Interviewer: A methionine on one of the target's loops sits amid a cluster of binder side chains. What are the two proteins?

Designer: The target is a thiol:disulfide interchange protein from Marinobacter, possibly just one domain of it, and its partner is a helical minibinder of 93 residues. Every structure and effect here comes from computer prediction, not measurement.

Interviewer: The target sequence is MGIFRHLTTGLIAATIAFSASAQDQWEEGKHYQRLPSEVSASSAEGIEVAEVFWYGCGYCLEFEPHVQAWKENMGEDINFVYLPAPMNRAAAEHAKAFYAVEALDAREKTHDAFYQALAAERQDLSSASDLADFVAEYGVDREAFLKAFNGFGVKAQTQRAMSVLRGAQVRGTPTVLVAGKYRTSPSMAGGYEEALAVVDYLVEKERGEGAQ

The starting binder is MEKLEKELKEFKEDFKPFLEFLKKNTKDEELIEKSIKLYEKEYDELLKNGGKISEEVYEETQDFIKELLKKVKGGEPYMFLFWPIYVAYEENR

Here is the predicted structure of the unmutated complex.
Amino acid sequence: MGIFRHLTTGLIAATIAFSASAQDQWEEGKHYQRLPSEVSASSAEGIEVAEVFWYGCGYCLEFEPHVQAWKENMGEDINFVYLPAPMNRAAAEHAKAFYAVEALDAREKTHDAFYQALAAERQDLSSASDLADFVAEYGVDREAFLKAFNGFGVKAQTQRAMSVLRGAQVRGTPTVLVAGKYRTSPSMAGGYEEALAVVDYLVEKERGEGAQ
Amino acid sequence: MEKLEKELKEFKEDFKPFLEFLKKNTKDEELIEKSIKLYEKEYDELLKNGGKISEEVYEETQDFIKELLKKVKGGEPYMFLFWPIYVAYEENR
């Protein structure tokens, strides 16, 4: 503990603000990483917050209620994006299934179902036919699903997801990409809530840069 | 060349904690030995063939992933280990 001066109230207030900011600041290279170049998972407007996930990922399933709670309070200037990770053949089929149900406006009625079937129950759903049968249980037309699943649109979205993951140097799920400039994760941040606090910090950082 | 060297280094570094995970989370010695032999084939092909993987080793990798997820709980975080194999085959065919 160093020597303390009573007459530095103005300086103390400035140093307290600086010190409080430093104590609450998340560290680049530890809690998040700046990407080597900017990536984009979506063409929509707003500050992009992309969750990199895989339906077979138990940690992603655990992260879900935290993400949903966070989304309820995120700003209207945020463009939240789901980014399925096609890092092997089965995961690529699951990514295509995600984009297929999204194209059919069926994400909301299938998203949790996929997580439960694949991450919690470990069902073997990796063929187009098995995935089509599965989503049909949730009211998704089997033939419409197969058409989308095998279509150029879903192929292009899956290839773009692959490109974004490579550009962002993603090495695990779940991972969150912010503004196409940063990545963080529960493991980097030290927990699920911590990861979302880092996301909030990075969103604020982007808001400040955007005002200029 | 420099990109391939970086990718091989990362692949090697990612395998170590995966092998440790396997040894702690299964008593299936055949699965552990299969993992090591498959890693050696994958590494050797990536190195020898300039970042490409044969169909035979690619299919063996996919079969191993299915066996791993079926037999061993908690393997999901290590699926990015197989990323270089998927990219090496699917983006170069």
């Amino acid at each position: 503990m160093g020597i303390f001066r009573h007459l530095t109230t103005g300086l103390i207030a400035a140093t307290i603000a600086f010190s409080a900011s430093a104590q609450d600041q998340w560290e680049e290279g530890k809690h998040y990483q700046r990407l080597p170049s900017e990536v984009s998972a979506s063409s929509a407007e707003g500050i992009e917050v992309a969750e990199v996930f895989w339906y077979g990922c138990g940690y992603c399933l655990e992260f879900e209620p935290h993400v949903q709670a966070w989304k309820e309070n995120m700003g209207e200037d945020i463009n939240f994006v789901y980014l399925p990770a096609p890092m092997n053949r089965a995961a690529a089929e699951h990514a295509k299934a995600f984009y297929a149900v999204e194209a059919l406006d069926a994400r909301e009625k299938t998203h949790d179902a996929f997580y439960q079937a694949l991450a919690a129950e470990r069902q073997d759903l990796s063929s187009a036919s098995d995935l089509a049968d599965f989503v049909a249980e949730y009211g998704v037309d089997r033939e419409a699903f197969l058409k989308a699943f095998n279509g150029f649109g879903v192929k292009a979205q899956t290839q773009r997801a692959m490109s974004v993951l490579r550009g962002a140097q993603v090495r695990g799920t779940p991972t969150v990409l912010v503004a196409g400039k940063y990545r963080t994760s529960p493991s980097m941040a030290g927990g699920y809530e911590e990861a979302l606090a880092v996301v909030d910090y990075l969103v604020e950082k982007e808001r400040g840069e955007g005002a200029q | 060349m420099e990109k391939l060297e970086k990718e091989l280094k990362e692949f090697k570094e990612d395998f170590k904690p995966f092998l440790e995970f396997l040894k702690k989370n299964t008593k299936d010695e055949e699965l552990i030995e299969k993992s090591i032999k498959l890693y050696e084939k994958e590494y050797d092909e990536l190195l020898k063939n300039g970042g490409k993987i044969s169909e035979e080793v690619y299919e063996e990798t996919q079969d191993f992933i299915k066996e791993l997820l079926k037999k061993v709980k908690g393997g999901e975080p290590y699926m990015f280990l197989f990323w270089p194999i998927y990219v090496a085959y699917e983006e170069n065919r």

How do they meet?

Designer: The binder's fourth helix lies against that methionine, Met87, and the nearby target loops and helix. The third helix runs alongside, and acidic binder residues pair with target arginines. Each mutant is compared with the parent sequence, meaning the best design so far.

Interviewer: Is it true that Tyr58Gln with Leu69Tyr would leave binding unaffected?

Designer: Yes, predicted binding is essentially unaffected. In the binder's third helix, residue 58 only grazes target Arg89 either way. Tyr69 keeps the leucine's contact with target Trp54 and adds packing and hydrogen bonds around Gly56, Leu118 and Arg122. The pair brings no net gain, so the parent sequence stays.

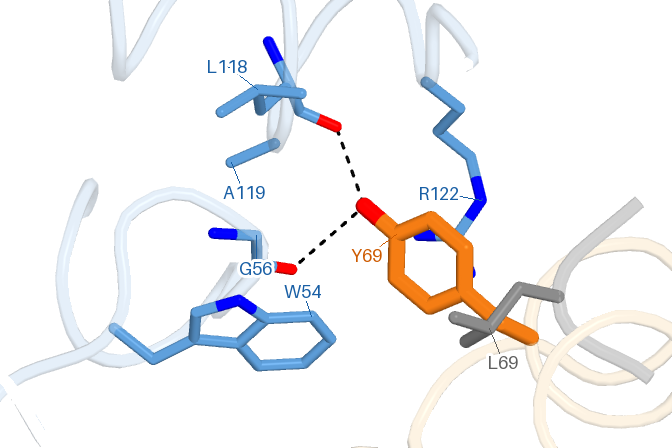
Leu69Tyr near target Trp54, Gly56 and Arg122, with the old side chain gray, the new one orange and target residues blue. These views use one predicted model apiece and draw its polar contacts as dashes; the description keeps to bonds found in a majority of the models.

Interviewer: What is the expected binding outcome of Glu91Leu?

Designer: Probably diminished binding. Glu91, late in the fourth helix, forms a salt bridge with target Arg166. Leucine rests against target Met162 instead, and binder Glu7 picks up the arginine, but apparently neither makes up for the original charge pair.

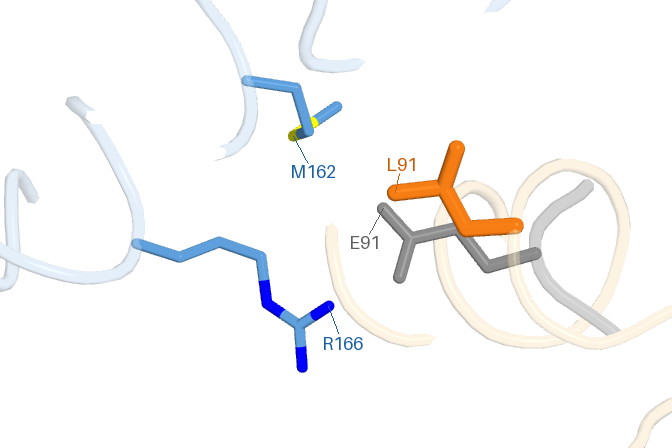
Glu91Leu beside target Met162 and Arg166.

Interviewer: Does Glu76Gly make this a weaker binder?

Designer: No, modelled binding is about the same. Glu76, early in the fourth helix, lies against target Trp54 and pairs with Arg122. Glycine has no side chain and keeps neither contact, which suggests both are dispensable here.

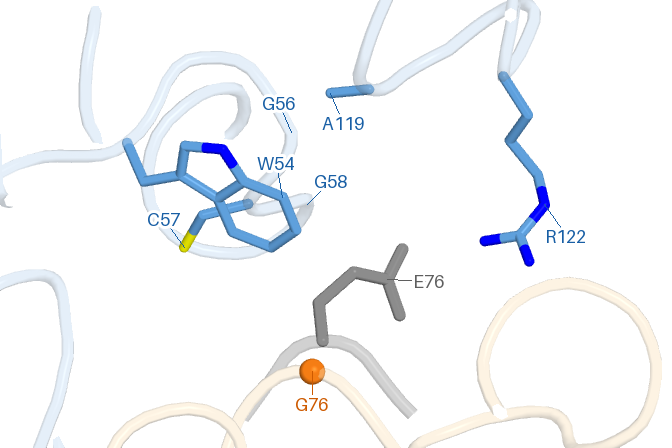
Glu76Gly with target Trp54 and Arg122.

Interviewer: If we make Ile65Glu, do we lose affinity?

Designer: No, predicted affinity is kept. Ile65, in the third helix, leans on target Asn88. Glutamate does too and adds a hydrogen bond to its amide, while binder Tyr86 loses touch with target Ala92. That polar neighbor seems to accept either chemistry.

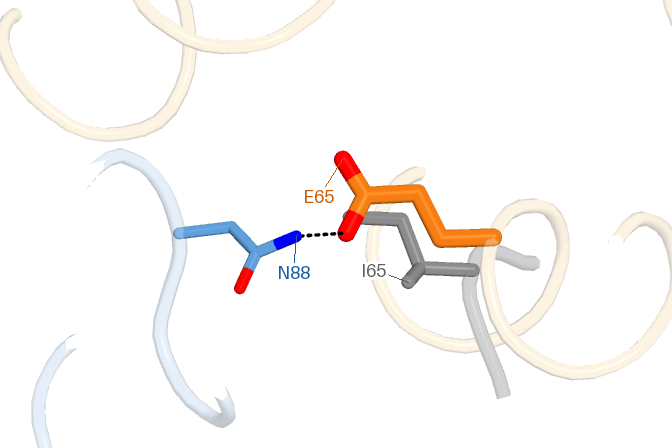
Ile65Glu next to target Asn88.

Interviewer: For binding, is Phe80Leu an upgrade or a downgrade?

Designer: A large predicted downgrade. From the fourth helix, Phe80 nestles among target Ala85, Met87 and the loop from Val170 to Thr173. With leucine, the binder cannot be placed reliably. Leucine is still hydrophobic, so I infer that the site needs the size and flat shape of a ring.

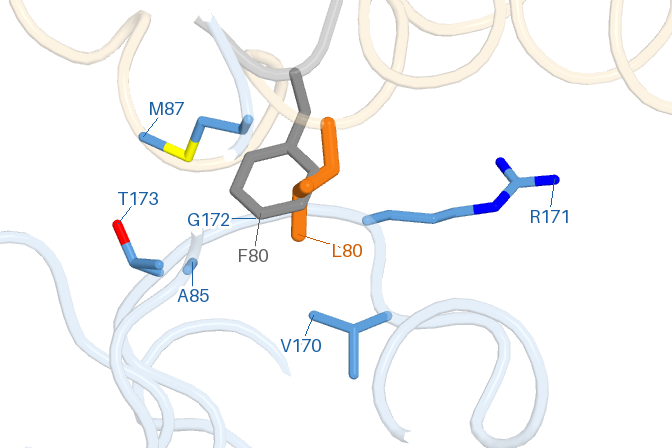
Phe80Leu among target Ala85, Met87 and Val170 to Thr173.

Interviewer: Say whether Leu69Glu with Glu76His hurts or helps binding.

Designer: It hurts badly in the prediction. Glu69 still touches target Trp54, but puts a charge where a hydrophobic side chain met that ring. His76 gives up target Arg122 while gaining Cys57 and hydrogen bonds to the Gly56 and Gly58 backbone. Binder Lys66 also loses its salt bridge to target Asp124. Neither change can be blamed alone.

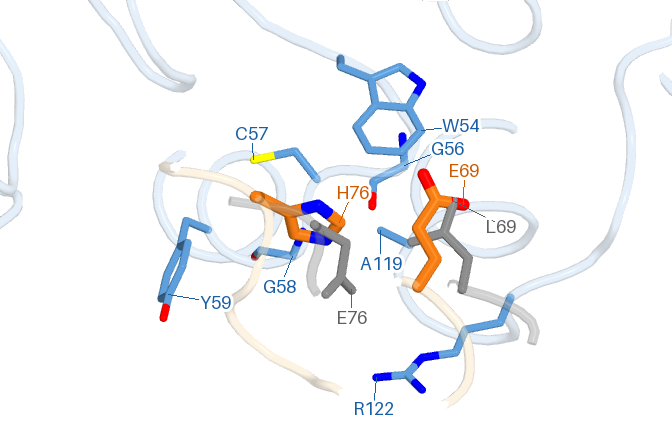
Leu69Glu and Glu76His around target Trp54, Cys57 and Arg122.

Interviewer: Would Tyr86Ile leave binding unaffected?

Designer: No, binding is expected to drop. Tyr86, in the fourth helix, spreads over target Met87, Asn88, Arg89, Ala92 and Met162, whereas isoleucine reaches only Met87. Binder Lys66 and Pro77 lose their partners too. A branched, purely nonpolar side chain seems a poor match for this partly polar patch.

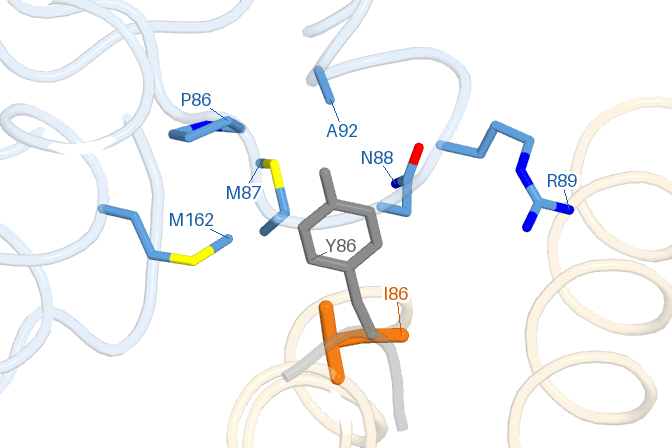
Tyr86Ile near target Met87, Asn88, Arg89 and Met162.

Interviewer: What should we expect from Asp14Ser?

Designer: Probably unchanged binding. Asp14, in the first helix, forms a salt bridge with target Arg171, and serine makes no lasting contact. Exposed charge pairs compete with water, which may be why this one matters little.

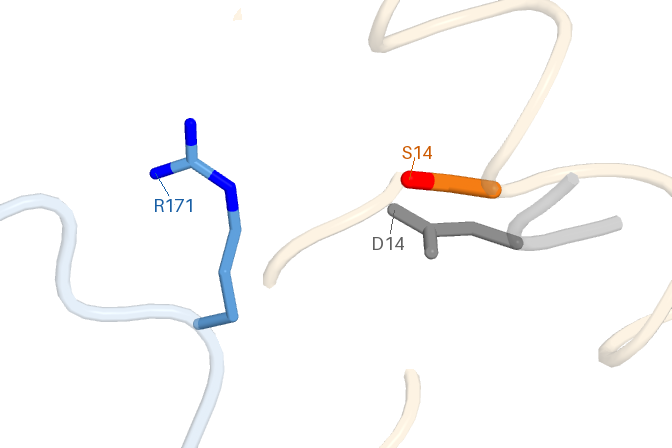
Asp14Ser and target Arg171.

Interviewer: Does Phe80Gln weaken binding?

Designer: Yes, it is predicted to be far weaker. Again no trustworthy bound arrangement emerges. A flexible, polar amide presumably cannot replace the ring between target Met87 and the Val170 loop.

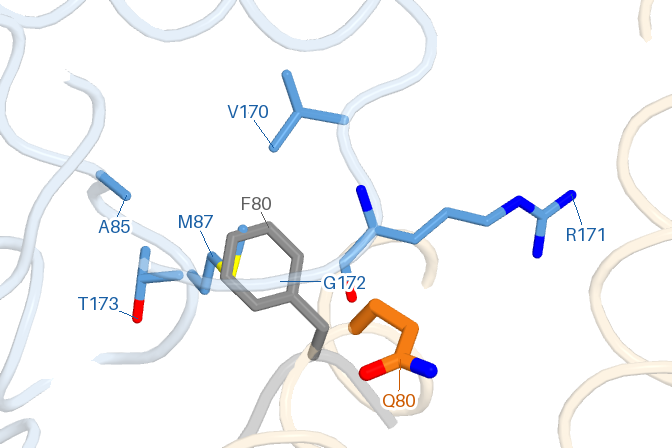
Phe80Gln among target Ala85, Met87 and Val170 to Thr173.

Interviewer: If we combine Glu59Asp and Glu91Gln, do we lose affinity?

Designer: Yes, computed affinity falls. Asp59, in the third helix, preserves the salt bridge to target Arg89. Neutral Gln91 loses the one to Arg166 and merely brushes Met162, while binder Glu76 slips off target Trp54. The earlier leucine makes me suspect the lost charge at 91, though this pair cannot prove it.

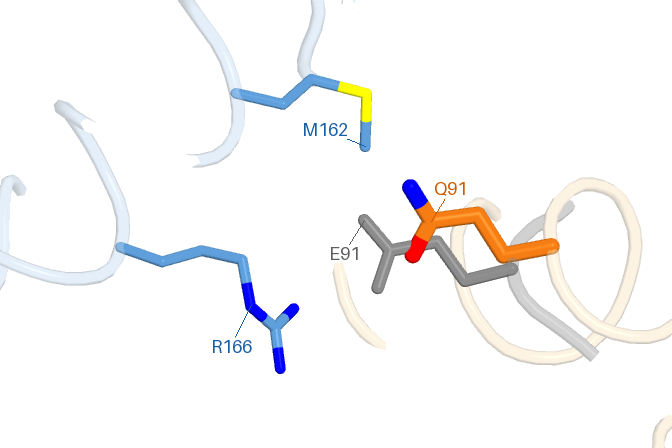
Glu91Gln beside target Met162 and Arg166.

Interviewer: Is Tyr86His an upgrade or a downgrade?

Designer: A predicted upgrade, and it becomes the parent sequence. Histidine covers less than tyrosine, keeping target Met87 and Asn88, but it hydrogen-bonds to the backbone of target Pro86. Binder Glu7 also pairs with target Arg166. Given the isoleucine result, a compact ring that can hydrogen-bond seems to suit this loop.

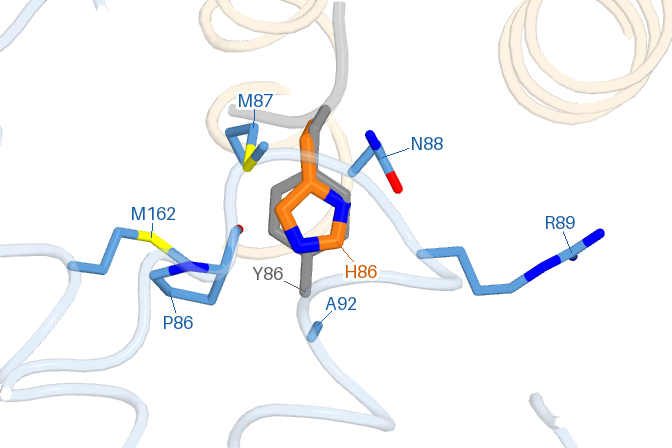
Tyr86His near target Pro86, Met87 and Asn88.

Interviewer: Say whether Trp83Phe hurts or helps.

Designer: It helps greatly in the prediction and joins His86 in the parent sequence. Both rings, in the middle of the fourth helix, touch target Met87, Met162, Leu165 and Arg166, so the contacts alone don't explain the gain. Perhaps the smaller ring fits this mostly hydrophobic surface more comfortably.

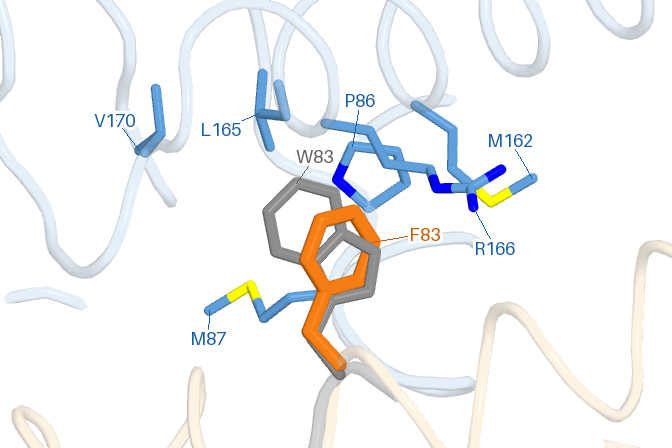
Trp83Phe with target Met87, Met162, Leu165 and Arg166.

Interviewer: Is it true that Tyr58Met would leave binding unaffected?

Designer: No, predicted binding drops sharply, and the binder's placement becomes uncertain. Its Tyr58 hardly reaches target Arg89, and glutamine was tolerated there alongside Leu69Tyr in an earlier background. The contacts offer no explanation.

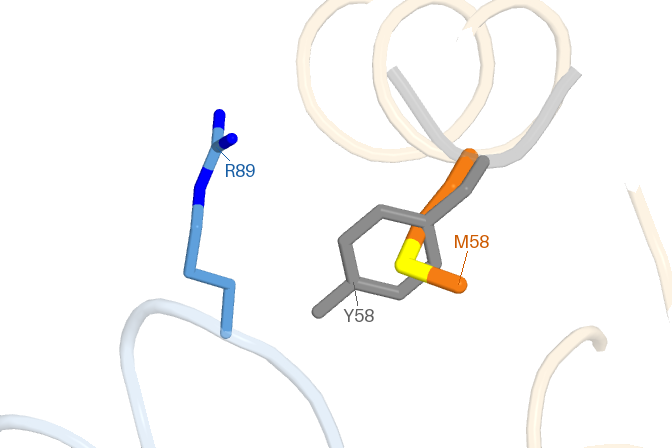
Tyr58Met, laid onto the earlier design's pose, near target Arg89.

Interviewer: What is the expected outcome of Lys66Pro with Val87Ile?

Designer: Probably diminished binding. Binder Ile87, in the fourth helix, touches target Met162 and Arg166 just as valine does. Pro66 loses the salt bridge to target Asp124, and proline may distort the third helix. That is a plausible cause, but the changes aren't separated.

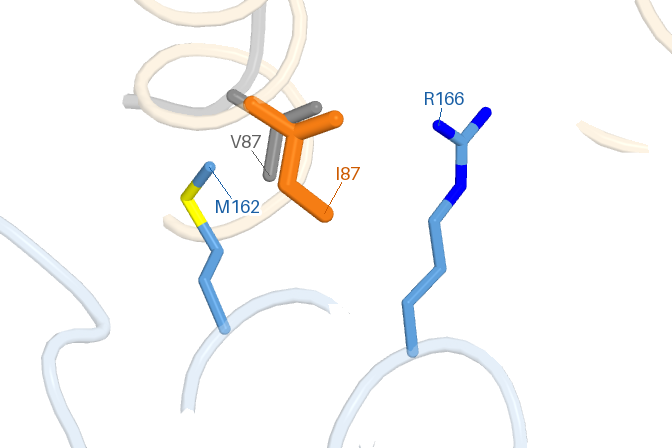
Val87Ile against target Met162 and Arg166.

Interviewer: Does Glu76Asp with Pro77Thr make a weaker binder?

Designer: No, a stronger one by prediction, and both changes enter the parent sequence. The shorter Asp76 leaves target Trp54, keeps the Arg122 salt bridge and hydrogen-bonds to the backbone of target Gly58. Thr77 settles against target Tyr59, which proline only skims in the parent sequence. The start of the fourth helix seems better seated, with the credit belonging to the pair.

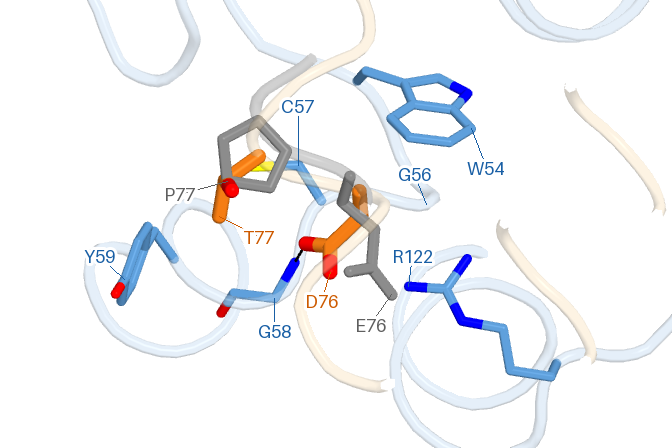
Glu76Asp and Pro77Thr near target Gly58, Tyr59 and Arg122.

Interviewer: If we make Glu59Asp and Phe80Tyr, do we lose affinity?

Designer: No, modelled affinity holds, and the parent sequence stays. Asp59 still pairs with target Arg89. Tyr80 retains only target Arg171 from phenylalanine's broad set of neighbors. Binder Leu69 gains target Arg122, while binder Glu10 loses Arg171. The tolerance fits a need for an aromatic ring at 80, though the contacts don't explain why so much lost packing costs so little.

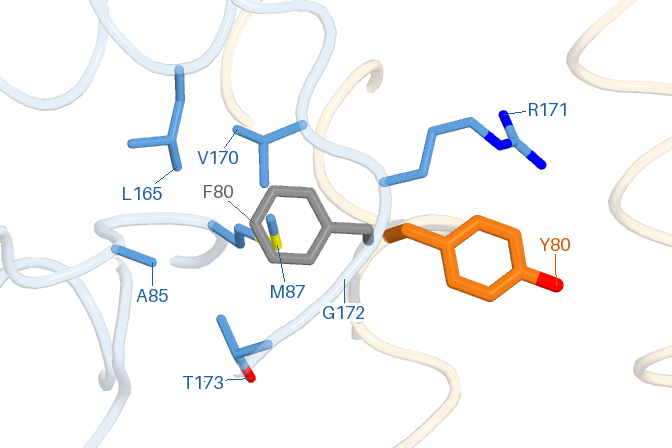
Phe80Tyr with target Met87, Val170 and Arg171.

Interviewer: Is Ile65Val an upgrade or a downgrade?

Designer: Neither; the prediction is a sideways move. The shorter valine scarcely reaches target Asn88. Together with the glutamate result, that suggests binder position 65 contributes little.

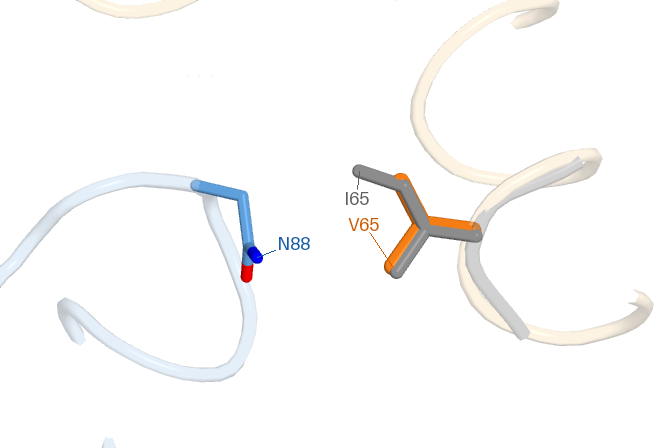
Ile65Val next to target Asn88.

Interviewer: Say whether Glu10Tyr with Thr77Val hurts or helps.

Designer: Neither, as modelled. In the first helix, Tyr10 replaces a salt bridge to target Arg171 with packing against it. Val77, shaped like threonine, stays on target Tyr59, so the hydroxyl appears unnecessary. The parent sequence is retained.

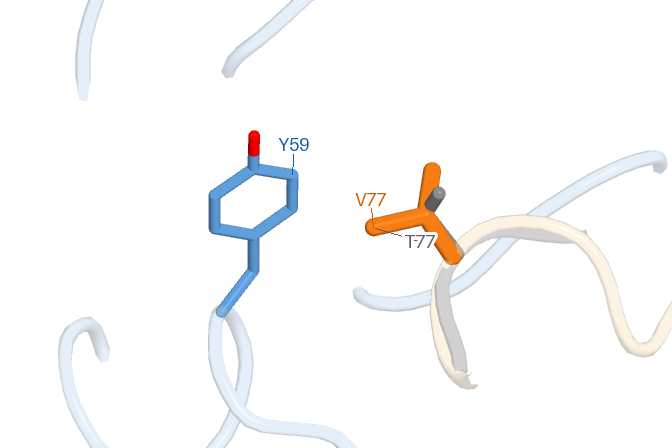
Thr77Val against target Tyr59.

Interviewer: Which design is best overall?

Designer: The one carrying Glu76Asp, Pro77Thr, Trp83Phe and Tyr86His. It has a confidently modelled interface and is predicted to bind far better than the start.

Its sequence is MEKLEKELKEFKEDFKPFLEFLKKNTKDEELIEKSIKLYEKEYDELLKNGGKISEEVYEETQDFIKELLKKVKGGDTYMFLFFPIHVAYEENR

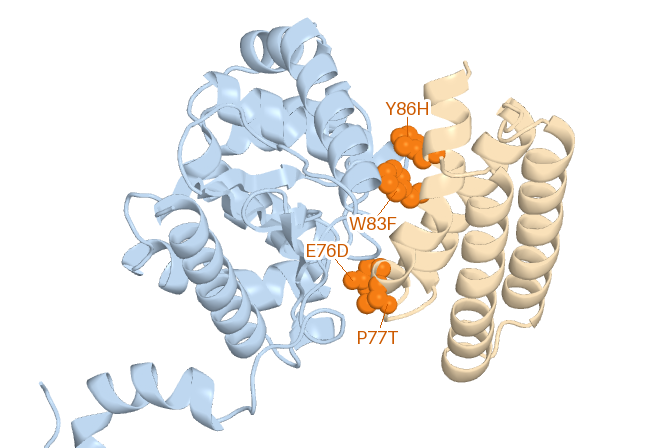
The final complex, with the target pale blue, the binder pale orange and the side chains that differ from the start as orange spheres.

Interviewer: What does this target want from a binder?

Designer: The predictions favor a fourth helix that presents rings around target Met87. Binder position 80 needs an aromatic side chain, with phenylalanine making the broadest contact. Position 83 prefers phenylalanine to tryptophan, and 86 prefers histidine, although its backbone hydrogen bond is not evident in the final model. They also favor glutamate at 91 facing target Arg166, and aspartate at 76 together with threonine or valine at 77, near target Arg122 and Tyr59. Binder positions 10, 14 and 65 look more forgiving.

They argue against leucine or glutamine at 80, isoleucine at 86, removing the charge at 91 and methionine at 58. Leu69Glu with Glu76His and Lys66Pro with Val87Ile are also combinations to avoid. Throughout, the right shape and chemistry seem to matter more than how many target residues a side chain touches.